Designing a minibinder against UniProt Q56419

Target sequence: MEGRTLEEVQEEVFKRHGVLVPKKELEDLAKALEEAGLLLTEKVEARLKEEEEKLKRERPMRLAGLSYPEGEREARAFLEAFRASYPGEGEEARVLLMPHLEPSRVPEVYGAALAALEKTPPPERIYLVGVAHRPLKEKAAALPVPFQTPFGPALPDLPALQALDALLPFELFNTPLAFREEHSLELPLFFLKGRFPEARVLPLLVARRSPELGEALKVVLRDFPGLLVLAVDLSHVGPRFGDTPLTRTLAEEARRRDLGFLERLAEGEPEAALAFLGANPTRIDGVEVVASLLPLLRERKGKVLAHRLDLEAPTLSAVGAGTLVL

Starting binder sequence: SPIEEAKRLIEEAIRLAQEGREEEALEKLKEAIKILIENGASPEEVAEIAFRAAMELVRRGAPPELILRLVKEVARAAEEAGASPETVQKIAIEAYDRIREERG

The predicted pose of the binder on its target:
Amino acid sequence: MEGRTLEEVQEEVFKRHGVLVPKKELEDLAKALEEAGLLLTEKVEARLKEEEEKLKRERPMRLAGLSYPEGEREARAFLEAFRASYPGEGEEARVLLMPHLEPSRVPEVYGAALAALEKTPPPERIYLVGVAHRPLKEKAAALPVPFQTPFGPALPDLPALQALDALLPFELFNTPLAFREEHSLELPLFFLKGRFPEARVLPLLVARRSPELGEALKVVLRDFPGLLVLAVDLSHVGPRFGDTPLTRTLAEEARRRDLGFLERLAEGEPEAALAFLGANPTRIDGVEVVASLLPLLRERKGKVLAHRLDLEAPTLSAVGAGTLVL
Amino acid sequence: SPIEEAKRLIEEAIRLAQEGREEEALEKLKEAIKILIENGASPEEVAEIAFRAAMELVRRGAPPELILRLVKEVARAAEEAGASPETVQKIAIEAYDRIREERG
């Protein structure tokens, strides 16, 4: 009874229709609805437990046929089309910042990431750090299982993941269901696996700032060298994100904010990049990831390869996306 | 005294490890570490104890997974004894580094 007693409901029905429904009939209806809701809850819980058990063995594709092609041949053509959308040359990356926004909305930004990967020697492993869109039990999490892609499974680097877990003051393998629909890993992984088919992956999510993660990764990267990828989007502006409708002025400010942030990261000054965002750091999707990984970003200089503020006309909103190499 | 009890538990943990009773050895080590933390042991002192236990396991040819588990269990014992997340991580990193240095 959503904040109303049966007597209140009965009185309301009488006022509207001039008929007093017997209290027993209302009680019988309420019981039936409660039982139906309980059965639905049990069915949902059982399905989620089943999916959780499957996620302990592998993470299936969720966006094939929606965001990228399911077939390998078509997927390779898709990669080539995205690379072609960026006419520039890349630069070698030890750290790559790339988006997780829907690829078709920012094709040249993903193309710039592919250009950087062309200049990057094939790594033994990729540290893929995304943004948790579902709650985690801890500040960060990993899922140490194969992630399916059109190019075959992206295999986990189990020794590196186990070392990382050992160096954290919390259990790293803590929220399998948070990975089920996590596009911040799946979308970048498509591009990374397509370019580096032999690389193993550490699929990581950050929900909240974790300085401990950055300190642990510094140690693990020393012993297990690889490519660090920050799979993050930038400014989120407009009503879809709790702001006023997007105007030209607000869009220009969002673009300047994104570029100022990226440029300070490119100077090896991640603390300055965070300070530049001022009192509203939550307007950039990747803040928690950058704030967690400070030890890995300090003094590492690089270049901004691409940026777009992608407009969402129906919502008068926008999302920024960029490609940065360090 | 608490320090003497911790020393006894460490010696017992090493003996159990030499006998191949790794789970029992880990439980004794965890108990000793909790006592030391509760009595003011520094992260460096706790890491030294983890290092001593790890060296015995290395000498016996223990698999890397057990060594990493030992590091994690030492960190968990420190947390259970009230150490801050930063202190817990310092202990884990120092133990890991010393174990890695000795293994080459």

All structures and binding outcomes here are computed predictions, and none has been checked by experiment.

1. The predicted effect of R103W was much stronger binding than in the starting design. Position 103, on binder helix 5, made no lasting contact with the target as either arginine or tryptophan. Nearby, binder Y96 gained packing against target D223, but the contacts did not really explain so large a gain. This variant became the baseline.

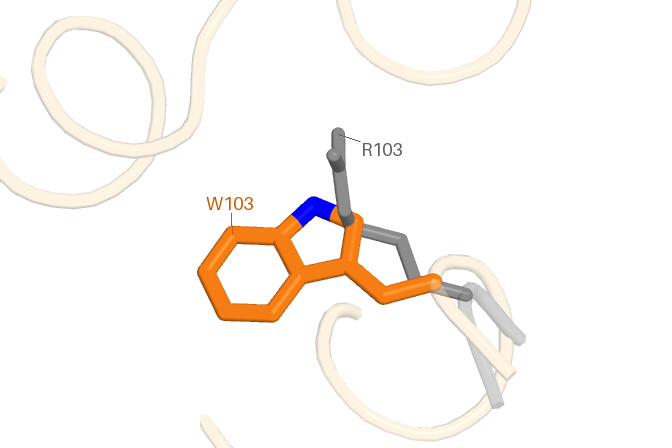
R103W, with the old side chain in gray and the new one in orange; target residues are blue in close-ups, but none is near enough to appear here. Each close-up shows one of several predicted models, with close polar atoms joined by dashes; the text follows the consensus of the predictions, so the two can differ.

2. K72H in the binder was predicted to weaken binding greatly. From helix 4, the lysine had hydrogen-bonded to the backbone of target D165, L168 and F170, formed a salt bridge with D165, and packed against D165 and A166. With histidine, the binder could not be placed reliably. Histidine is shorter and mostly neutral, so it probably could not stand in for an ammonium group serving several acceptors at once. K72 stayed.

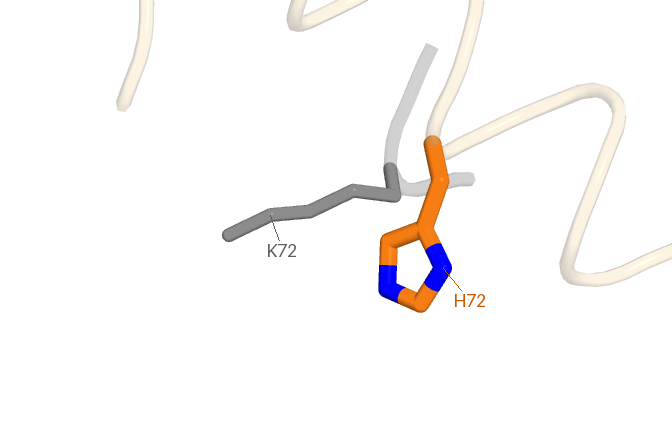
K72H, with the old binder superimposed on the new pose and no target residue near enough to draw.

3. The computed binding call for Q89R with W103V was a loss. On helix 5, Q89 had hydrogen-bonded to the backbone of target L167 and E212 and rested against P169 and E212, whereas arginine only packed against target E215. Binder P85 and V88 lost target P169, and target A163 traded its contact with binder L68 for one with Y96. Position 103 remained out of contact. The missing backbone bonds were a plausible cause, though Q89R was not tested alone. The baseline was kept.

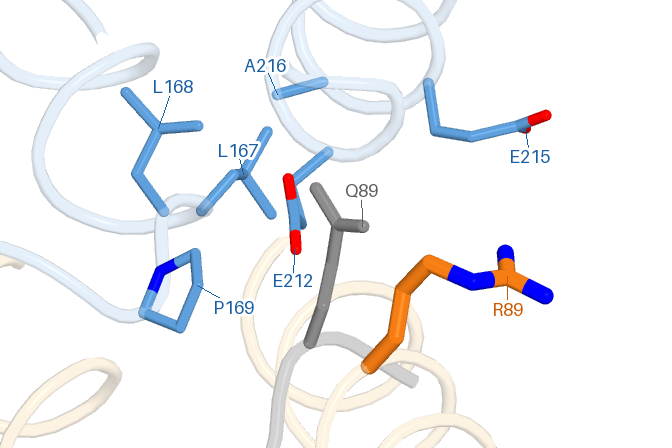
Q89R among target L167, L168, P169, E212, E215 and A216.

4. Once R100K and W103V were made, the binder was expected to grip the target more tightly than the baseline did. On helix 5, R100 had formed a salt bridge with target D223 while sitting near the like charge of target R222. Lysine kept the packing on D223 but had neither charge interaction, and V103 made no lasting contact. This trade did not clearly explain the gain, and neither replacement could be credited alone. Both entered the baseline.

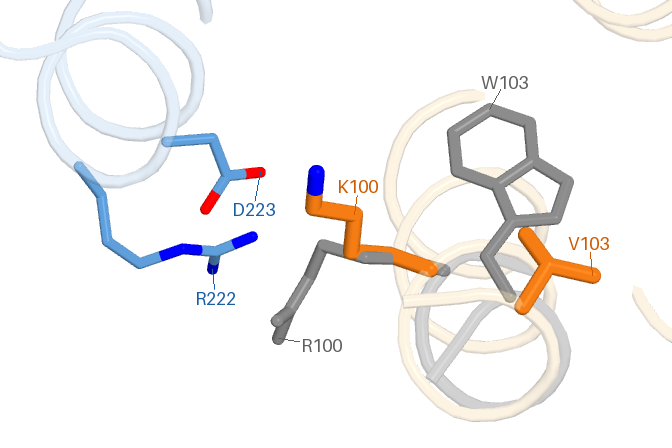
R100K and W103V, shown with target R222 and D223.

5. Binding-wise, the variant with I93L and K100R was modelled as essentially unchanged. Leucine on helix 5 packed against target L167 and V219 just as isoleucine had, suggesting that this hydrophobic patch accepted either shape. R100 regained the salt bridge with target D223, while binder Y96 stopped packing on that residue. Neither replacement was kept.

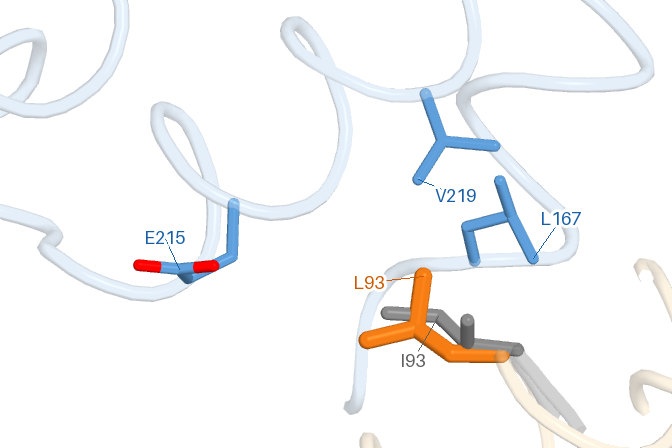
I93L beside target L167, E215 and V219.

6. The predicted effect of V71A with K100R was much weaker binding. V71 on helix 4 had only grazed target A166, and alanine lost that touch. Binder L68 also lost its packing on target A163 and A166, and binder K72 its packing on A166. R100 bridged to target D223 without packing on it. Since K100R had been tolerated in the previous variant, V71A was the likelier cause, perhaps because valine's bulk helped seat helix 4. The baseline stood.

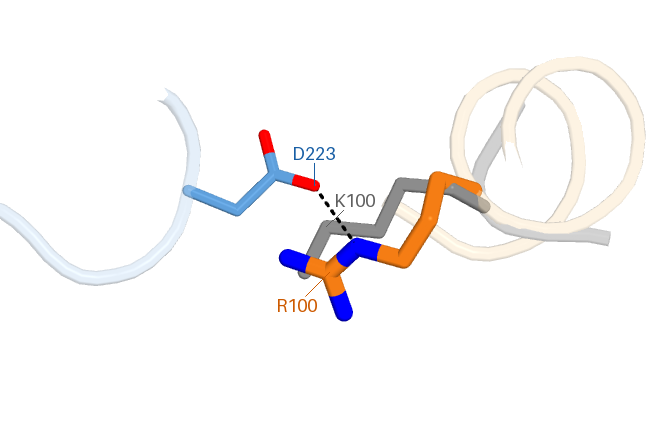
K100R, from the variant containing V71A, with target D223.

7. A75V and K100R in the binder were predicted to leave binding about as it was. A75 on helix 4 had made no lasting contact, and valine just brushed target A166, L168 and P169. R100 again paired with target D223. Binder E65 gained a backbone hydrogen bond to target Q162, and binder V71 and E79 gained packing on target A166 and P169, respectively. However, binder L68 lost target A166 and binder I93 lost target L167. The changes apparently cancelled out, and the variant was set aside.

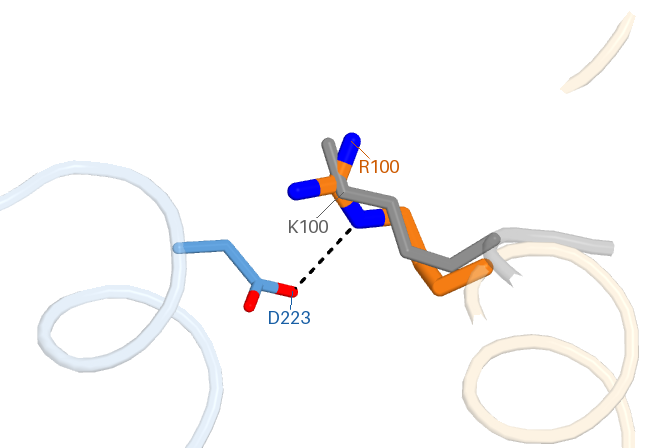
K100R, from the variant containing A75V, with target D223.

8. The computed call for L68Y, Q89W and K100R together was a large loss of binding. No dependable bound arrangement emerged, so the new contacts were unknown. L68 on helix 4 had packed against target Q162, A163 and A166, and binder Q89 had bonded to the backbone of target L167 and E212. Large aromatic rings may have crowded either site, and tryptophan cannot reproduce glutamine's hydrogen bonding. None of the three was carried forward.

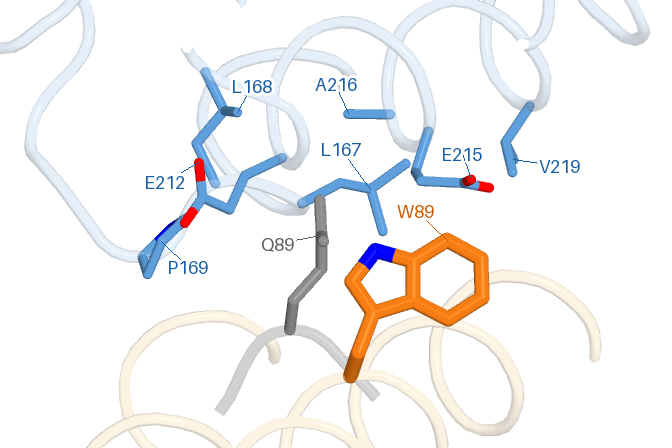
Q89W among target L167, L168, P169, E212, E215, A216 and V219.

9. With E86D and K100R in place, the binder was expected to hold the target about as tightly as the baseline did. Neither acid at position 86 on helix 5 made a lasting contact. R100 added its salt bridge with target D223, again without evident benefit. The baseline did not change.

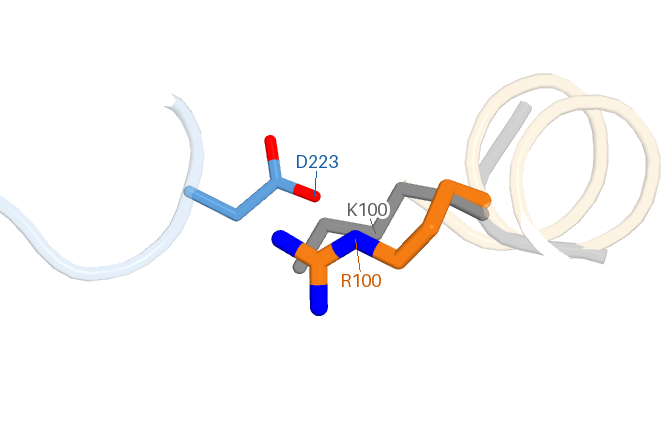
K100R, from the variant containing E86D, with target D223.

10. In predicted binding, the variant with E79K and K100R was improved. E79 on helix 4 had only skimmed target P169, whereas lysine hydrogen-bonded to its backbone. A lysine can donate to a carbonyl oxygen, which a charged glutamate cannot. R100 restored the bridge to target D223, binder L68 lost target A166, and binder E86 came near the like charge of target E212. Earlier K100R variants had brought no gain, so K79 was the likelier contributor, although it was not tested alone. Both replacements joined the baseline.

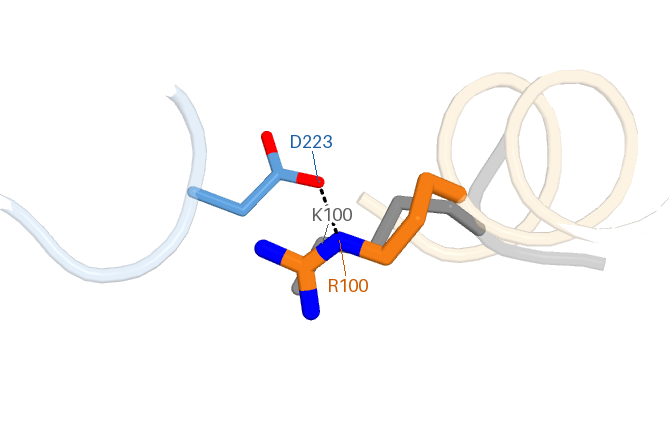
K100R, from the variant containing E79K, with target D223.

11. The predicted effect of K79E with V88I was weaker binding. Returning to glutamate gave up the bond to the backbone of target P169, leaving only a glancing contact. Isoleucine on helix 5 packed on P169 as valine had, so the lost hydrogen bond seemed the better explanation. K79 and V88 stayed.

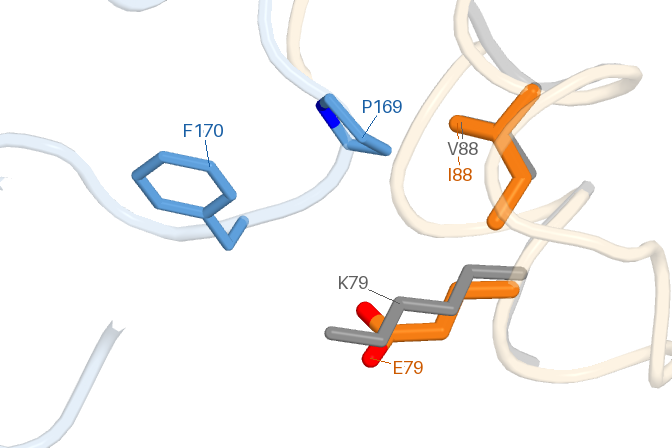
V88I and K79E next to target P169 and F170.

12. K79E and Q89F in the binder were predicted to weaken binding sharply, and no trustworthy pose was found. The pair removed the side chains that had bonded to the backbone of target P169, L167 and E212. The drop exceeded that of the previous variant, which also carried K79E, suggesting that a nonpolar ring suited position 89 poorly. The baseline was retained.

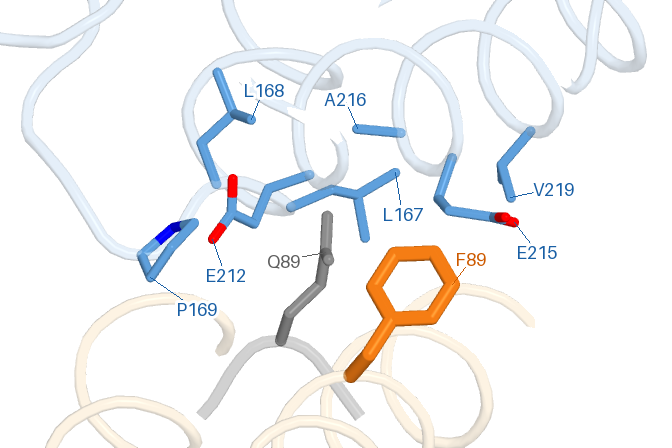
Q89F among target L167, L168, P169, E212, E215, A216 and V219.

13. The modelled binding call for L68Y, K79R and Q89I was a heavy loss. The binder's placement was too uncertain to read contacts from. Isoleucine has no polar group to make glutamine's bonds to target L167 and E212, and tyrosine may have fitted badly against target Q162 and A163. Arginine can still donate hydrogen bonds, but its effect could not be separated out. All three were dropped.

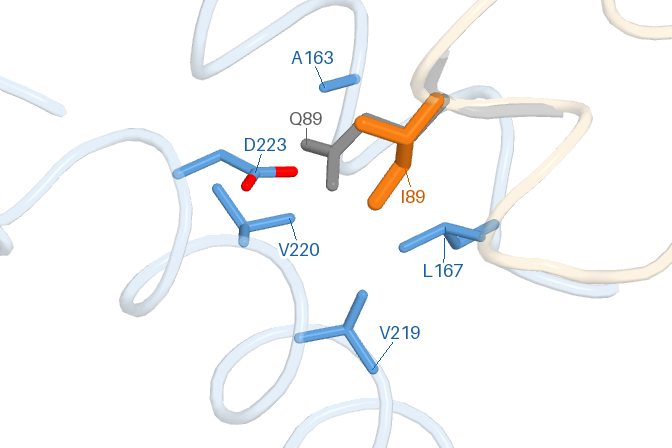
Q89I, with the old binder superimposed on the new pose, near target A163, L167, V219, V220 and D223.

14. Once A25L, P85R and D97E were made, the binder was expected to grip more tightly than the baseline. On helix 5, P85 had packed only on target P169. Arginine kept that contact, added packing on target F170 and formed a salt bridge with target E138. Binder E97 preserved the aspartate's bridge to target R222, and position 25 on helix 2 stayed out of contact. Binder E86 was no longer near the like charge of target E212, though binder R100 approached target R222 and binder I93 lost target V219. R85 offered the most visible explanation, but it was not isolated. All three entered the baseline.

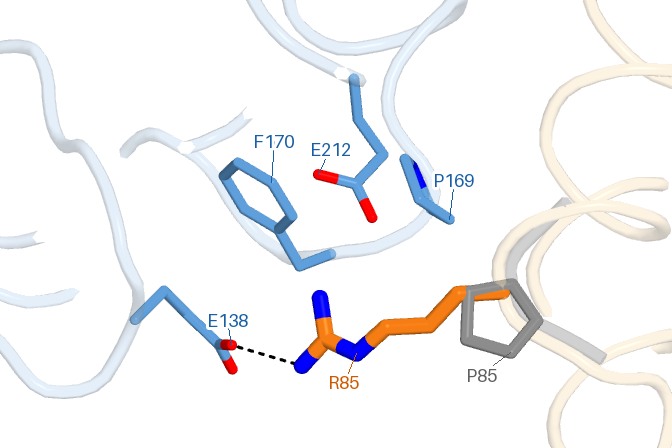
P85R with target E138, P169, F170 and E212.

15. Binding-wise, the V88Y variant was predicted to be impaired. Tyrosine on helix 5 kept valine's packing on target P169 and also reached L168, while binder L68 regained target A166. However, binder K79 lost its bond to P169, binder R85 switched its salt bridge from target E138 to E212, and binder E65 exchanged its hydrogen bond to target Q162 for packing. The larger ring probably displaced polar contacts worth more than it added. V88 was kept.

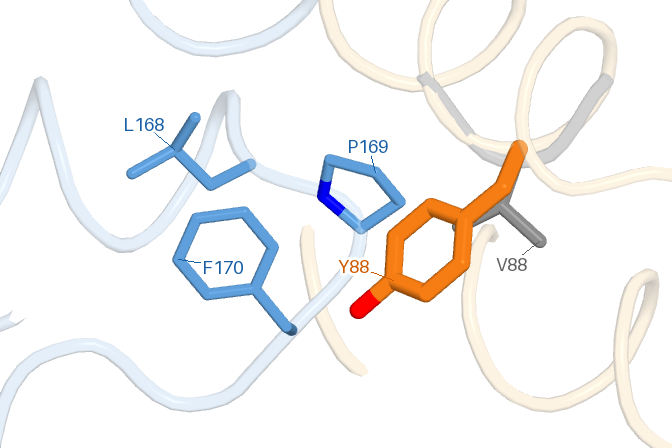
V88Y against target L168, P169 and F170.

The best design was variant 14, which carried A25L, E79K, P85R, D97E and R103V relative to the start. It was predicted to bind far better than the starting design, with a confidently modelled interface.

Final binder sequence: SPIEEAKRLIEEAIRLAQEGREEELLEKLKEAIKILIENGASPEEVAEIAFRAAMELVRRGAPPELILRLVKEVARAAKEAGASRETVQKIAIEAYERIREEVG

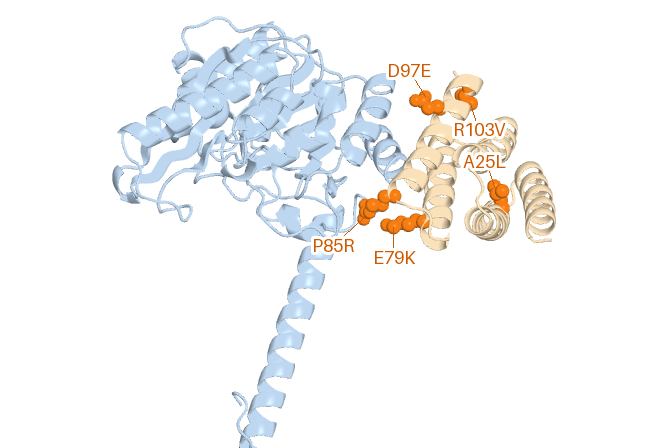
The final complex, with the target in pale blue, the binder in pale orange and side chains that differ from the start as orange spheres.

The predictions favored a binder whose helices 4 and 5 supplied hydrogen bonds to the target's backbone from D165 to F170, using lysines at 72 and 79 and a glutamine at 89 that also reached target E212. Around these, the best design matched charges, pairing binder R76, R85, E97 and R100 with target E171, E138, R222 and D223, respectively. Position 100 appeared to accept lysine or arginine.

For packing, the predictions favored modest aliphatic side chains: binder L68 against target Q162 and A163, apparently supported by binder V71, binder V88 on target P169, and binder A92 with I93 or L93 on target L167. Binder Y96 covered target L167 and V219 and hydrogen-bonded to D223. The predictions disfavored histidine at 72 and tyrosine at 88, along with combinations that replaced Q89, shrank V71, put tyrosine at 68 or returned glutamate to 79.